User: The target is a ketosteroid isomerase-related protein from Actinomycetes.

Target sequence: MIRTSAATVHTYLTIVGTPGSDEDDLRGVLAPDVVYIEHPSPMSPHGRTHGREEMVAGFLAGKDLLKDQHVEVLQLVVDGDRVAAQSTWTGVVVHDVGALRAGTRLTAHMAGFFTVRDGLVTRHETYDCYEPFPLAPPRAS

Starting minibinder: GDDDDDDDDDFFSAYFGELFASILAFLRFLLRKLKDSDDDDDEDVLTEKELKGFYAAVLFFKRFYANISEDDREETAEIIAELLKRVKKQYANR

The structures and binding outcomes here are computational predictions, and none has been measured.

Round 1 makes the binder mutations E18Q and L19E. E18 rests on the target's L135, and L19 on its M43 and L135. What happens?

Expert: Predicted affinity is much lower, and no reliable binding pose emerges. L19E puts a charge against two hydrophobic target side chains, a plausible cause, though E18Q may contribute. The starting design remains the baseline.

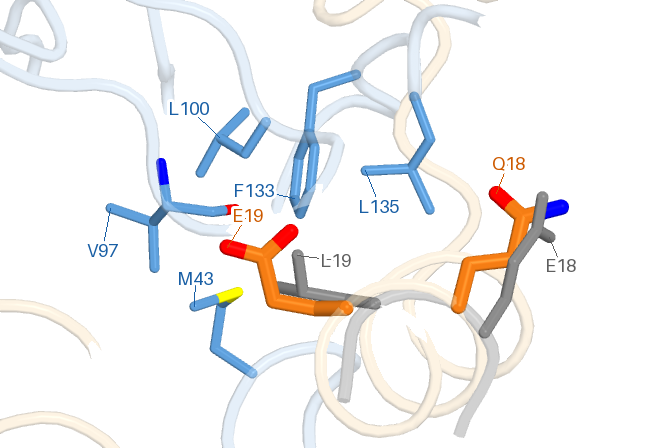
Binder mutations L19E and E18Q are overlaid on the baseline pose near target M43 and L135, with old side chains gray, new ones orange and target residues blue. These views use one predicted model apiece and draw its polar contacts as dashes; the text goes by what most predictions agree on, which may be fewer bonds.

User: Round 2 combines F12M, K49A, A56I and F64V. On the target, F12 covers P40, S41, P42 and P45, K49 forms a salt bridge with D96, A56 grazes L65 and H95 to V97, and F64 meets M43.

Expert: The set is predicted to be harmless but no improvement, so the baseline stays. M12 loses target P45, A49 trades the salt bridge for a hydrogen bond to the H95 backbone, and V64 hardly reaches M43. I56 fills in against target L65, H95 and V97, so gains may offset losses.

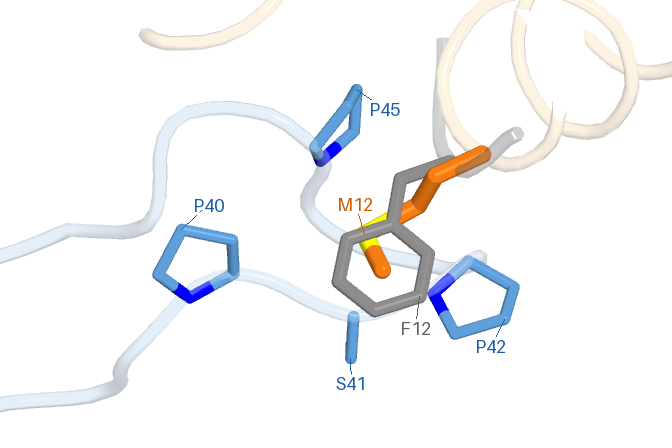
Binder mutation F12M is shown with target P40, S41, P42 and P45.

User: Round 3 tries E18I, S22L, G53N and Y55D. E18 touches target L135, S22 lies on G98 and A99 with a hydrogen bond to the A99 backbone, G53 brushes D96, and Y55 hydrogen-bonds to D64.

Expert: These are predicted to be very harmful, leaving no dependable pose. Leucine lacks serine's hydroxyl and may crowd the target loop, while D55 would face the like charge of target D64. Either could matter.

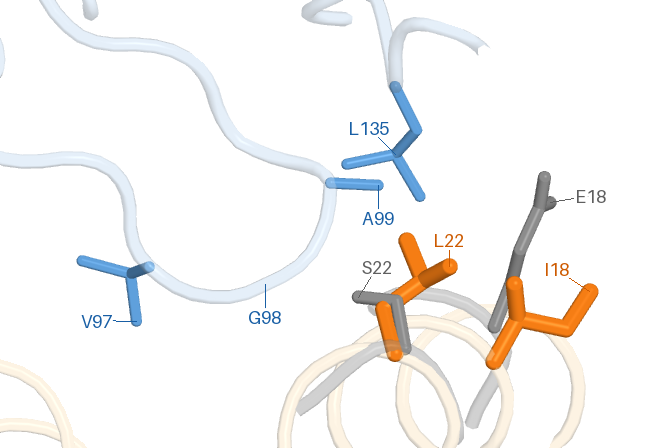
Binder S22L and E18I are overlaid on the baseline pose near target G98, A99 and L135.

User: What about S22Y and N67E in round 4? S22 sits against target G98 and A99. N67 contacts target S44 and P45, hydrogen-bonding to S44 and the H46 backbone.

Expert: Predicted affinity falls sharply, and the binder cannot be placed with confidence. Tyrosine may be too bulky for serine's spot, and glutamate lacks the amide that lets asparagine donate hydrogen bonds.

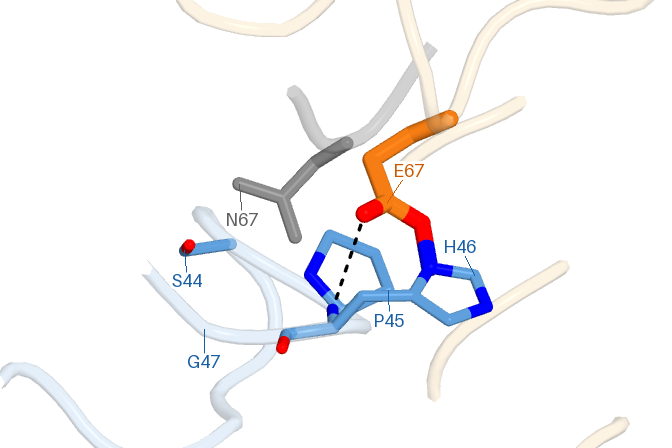
Binder mutation N67E appears beside target S44, P45, H46 and G47.

User: Round 5 brings F12L, F16A, L19I and F64H. F12 covers the target loop around P42, and the other three all touch target M43, with F16 also on P45 and L19 on L135.

Expert: Predicted affinity is lower. L12 keeps the same partners, and H64 adds a hydrogen bond to the target M43 backbone. However, A16 and I19 both let go of M43, and binder N67 loses its hydrogen bond to target S44. Poorer burial of the methionine is a likely cost.

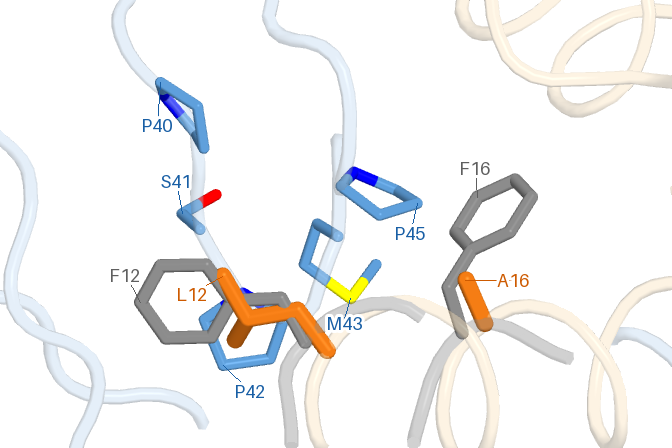
Binder F12L and F16A are drawn against target P40 to M43 and P45.

User: Round 6 pairs F12L with L59F. F12 lies along target P40 to P42 and P45, while L59 sits on target A61 and L65.

Expert: This pair is predicted to be harmful. L12 again holds its contacts, but F59 shifts from target A61 to D64, and binder Y55 loses both its packing and its hydrogen bond there. The larger ring may displace its neighbor.

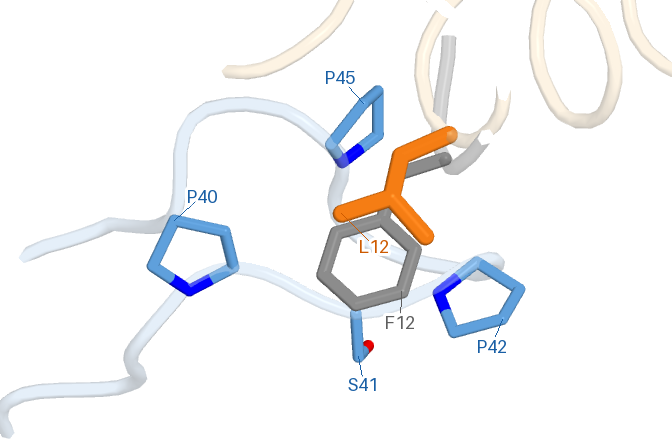
Target P40, S41, P42 and P45 surround binder mutation F12L.

User: Round 7 pairs F12L with F60L. F12 has those same loop contacts, and F60 touches target M43 and V97.

Expert: Predicted affinity is much higher, and both mutations enter the baseline. L60 keeps target V97 and exchanges M43 for L65. Binder K49, A56 and N67 gain packing on target D96, H95 and H46, respectively. The smaller leucine at 60 may let the second helix settle closer, although neither mutation is tested alone.

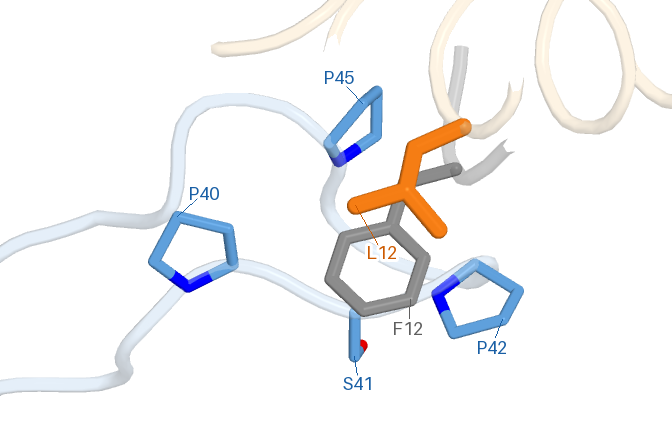
Binder F12L is seen next to target P40, S41, P42 and P45.

User: Round 8 adds Y15M and A25G to that baseline. Y15 contacts target P42, F133 and L135 and hydrogen-bonds to the F133 backbone. A25 has no lasting target contact.

Expert: Predicted affinity is essentially unchanged, and neither is kept. M15 touches only target P42, and G25 makes no steady contact. Binder L19 and S22 lose some packing, while F26 gains target G98. The contacts do not explain why these losses cost so little.

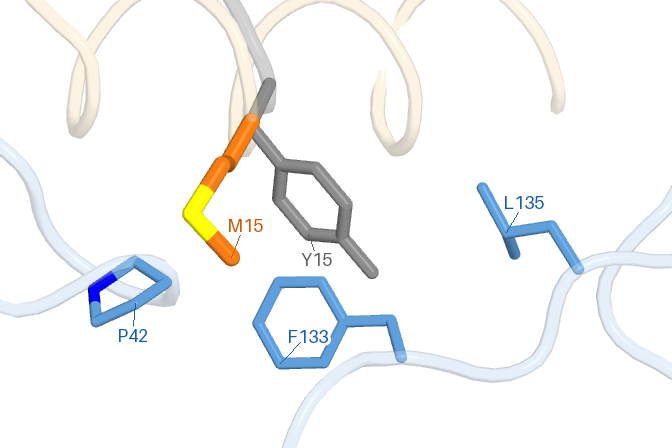
Binder mutation Y15M is shown with target P42, F133 and L135.

User: Round 9 makes L12E, Y55K, R63M and N67D. On the target, L12 covers the P42 loop, Y55 bonds to D64, R63 lies against the like-charged R48, and N67 holds S44 to G47.

Expert: The combination is predicted to be harmful. D67 gains a salt bridge with target R48 but loses its bond to G47. E12 leaves the loop, K55 finds no stable partner, and M63 only skims the target. The lost packing probably outweighs the more favorable charges.

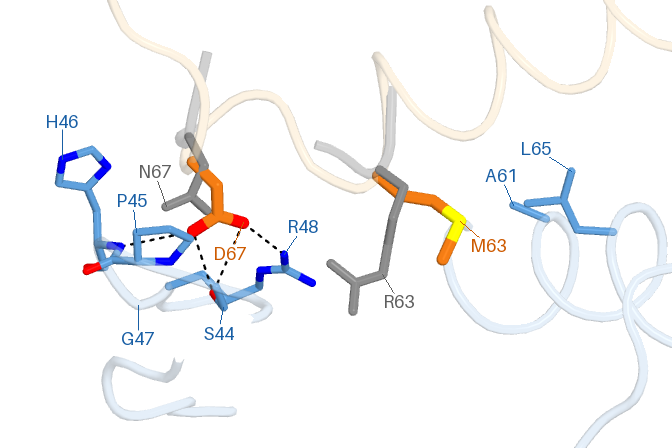
Binder N67D and R63M are drawn with target S44 to R48, A61 and L65.

User: How does round 10 fare with Y15R, Y55F, A56E and L60G? Their current target partners are P42, F133 and L135 for Y15, D64 for Y55, H95 for A56, and L65 and V97 for L60.

Expert: Predicted affinity is far lower, with no trustworthy pose. Glycine removes a hydrophobic side chain and tends to weaken helices, F55 lacks the hydroxyl for target D64, and two charges land near nonpolar surfaces. Their effects cannot be separated.

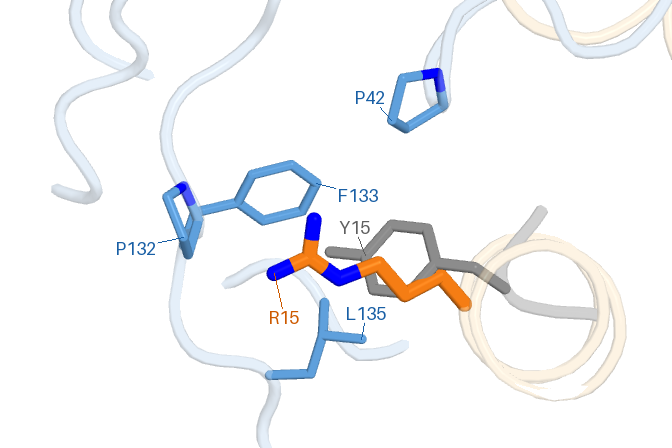
Binder Y15R is pictured near target P42, P132, F133 and L135.

User: Round 11 has L19E, I23M, L59F and L60V. L19 touches target M43 and L135, I23 touches V97, L59 touches A61 and L65, and L60 touches L65 and V97.

Expert: They are predicted to be strongly harmful, and the pose is uncertain. L19E and L59F each appear in an earlier losing set, which makes them suspects: one adds charge to a hydrophobic patch, the other bulk.

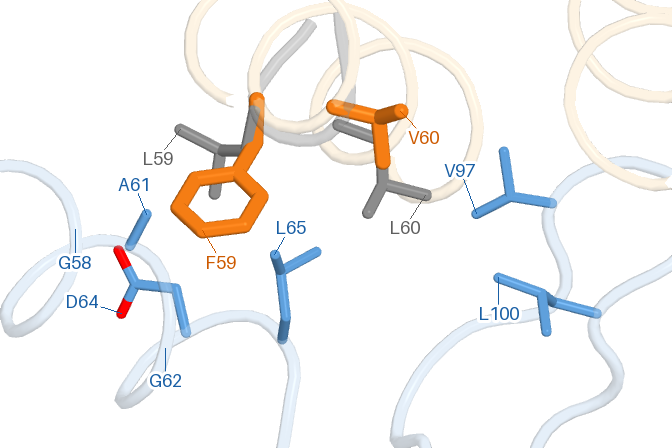
Binder L59F and L60V are overlaid on the baseline pose near target A61, D64, L65 and V97.

User: Round 12 tries Y15M, I23V, K49S and N67D. On the target, Y15 meets P42, F133 and L135, I23 meets V97, K49 pairs with D96, and N67 bonds to S44, H46 and G47.

Expert: A large drop in affinity is predicted. V23 keeps target V97, but M15 retains only P42 and S49 disengages. D67 pairs with target R48 yet loses all those hydrogen bonds, and binder F16 slips off target M43. Several anchors loosening together probably account for it.

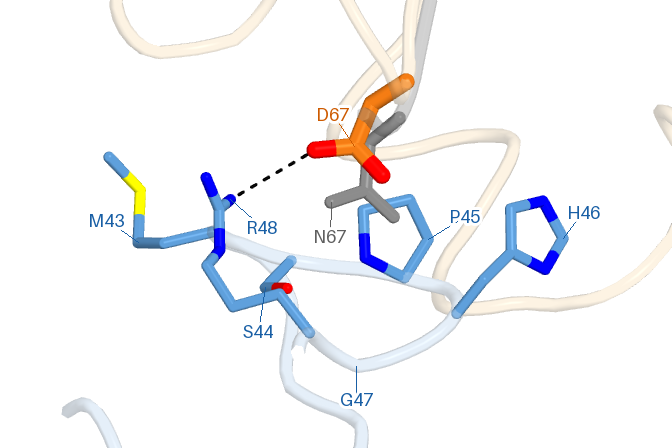
Binder mutation N67D is shown along target M43 to R48.

User: In round 13 come F26V and L59W. F26 lightly brushes target V97 and G98, and L59 rests on target A61 and L65.

Expert: Predicted affinity is much lower, without a credible pose. Tryptophan may be too large for this spot on the target helix, consistent with both L59F sets. Shrinking F26 could also disturb the binder's own packing.

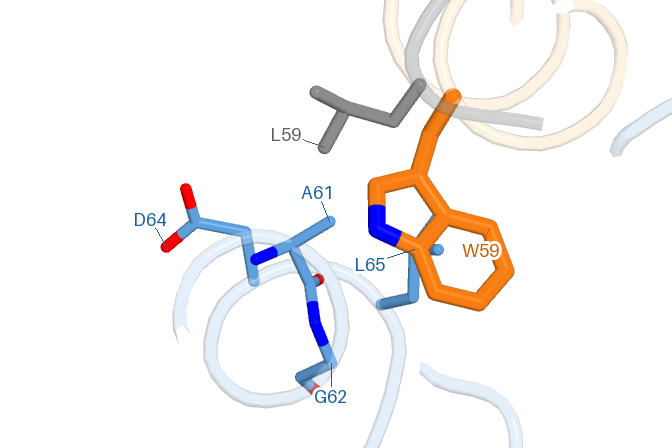
Binder L59W is overlaid on the baseline pose beside target A61, G62, D64 and L65.

User: Round 14 combines L12Y, S13P, Y15M and A66E. L12 covers the target's P42 loop, S13 grazes P45 and H46, Y15 contacts P42, F133 and L135, and A66 just reaches R48.

Expert: The set is predicted to be helpful, and all four join the baseline. Y12 loses steady contact, but P13 settles on target P45, and M15 meets P42, P132 and F133. E66 lies against target R48 and hydrogen-bonds to H50, where an acid suits the nearby positive charge. These gains plausibly outweigh the losses, which include binder S22's packing on target G98 and I23's on V97.

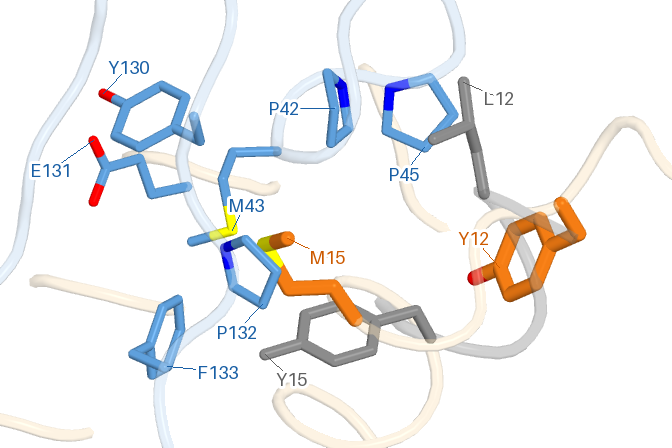
Binder Y15M and L12Y appear with target P42, M43, P45 and Y130 to F133.

User: Round 15 makes F26N and A56Y. In this baseline, F26 rests on target V97 and G98, and A56 on target H95.

Expert: The pair is predicted to be very harmful. N26 trades its packing for a hydrogen bond to target R139. Y56 reaches target D64, L65, H95 and V97, bonding to the D64 backbone, while binder K49 loses packing on target D96. Despite the added contacts, V97 loses phenylalanine's cover, and tyrosine may wedge the surfaces apart.

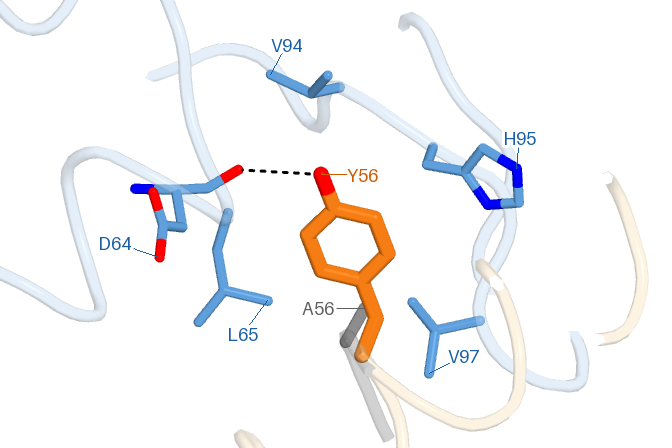
Binder A56Y is shown among target D64, L65, V94, H95 and V97.

User: Round 16 tests F16W, K49E, L60P and R63Y. On the target, F16 touches M43 and P45, K49 pairs with D96, L60 touches L65 and V97, and R63 lies on R48 with a backbone hydrogen bond.

Expert: Predicted affinity drops steeply, and no convincing pose remains. Proline probably disrupts the second helix, E49 would repel target D96, and the larger rings may crowd the interface.

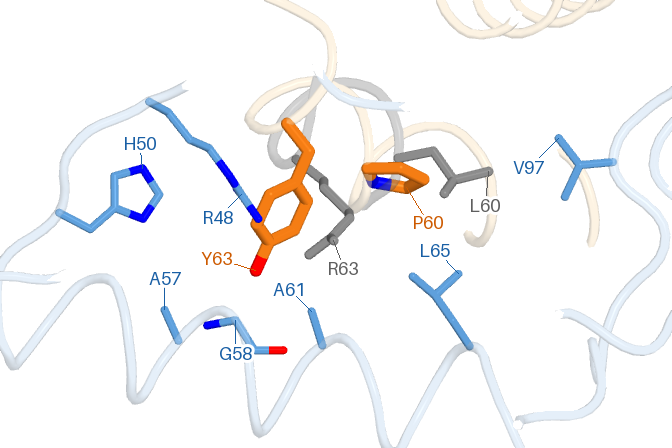
Binder R63Y and L60P are overlaid on the baseline pose near target R48, H50, L65 and V97.

User: Which design comes out best, and what does this target want?

Expert: The round 14 design, with much higher predicted affinity than the start and a confidently modelled interface. It carries F12Y, S13P, Y15M, F60L and A66E.

Final sequence: GDDDDDDDDDFYPAMFGELFASILAFLRFLLRKLKDSDDDDDEDVLTEKELKGFYAAVLLFKRFYENISEDDREETAEIIAELLKRVKKQYANR

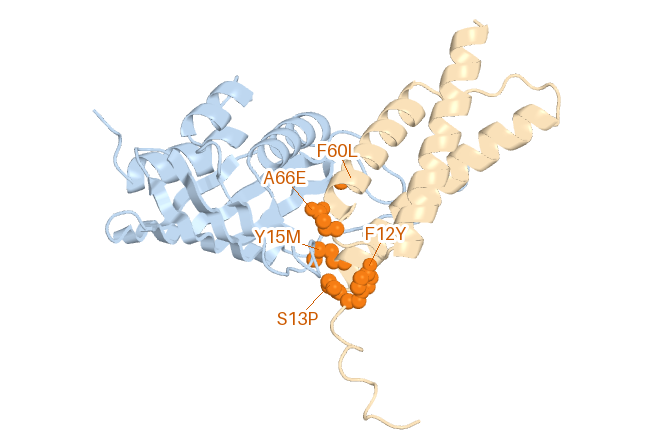
The whole final complex shows the target in pale blue, the binder in pale orange and the changed side chains as orange spheres.

Because mutations come in groups, individual preferences are inferences. The predictions favor hydrophobic cover of the target's P42, M43 and P45 by binder P13, M15, F16, L19 and F64, with F26 against target V97. On the second helix, they favor leucines at 59 and 60 against target L65, and a modest side chain at 56.

The favored polar anchors are binder S22 to target A99, Y55 to D64, E66 to H50, and N67 to the S44 to G47 loop. Binder K49 suits target D96, although one set tolerates its loss, and position 12 need not touch the target.

The predictions argue against charge at binder position 19, bulk at 22, aromatic rings at 56 or 59, glycine or proline at 60, and acids at 67 or directly facing target D64 and D96.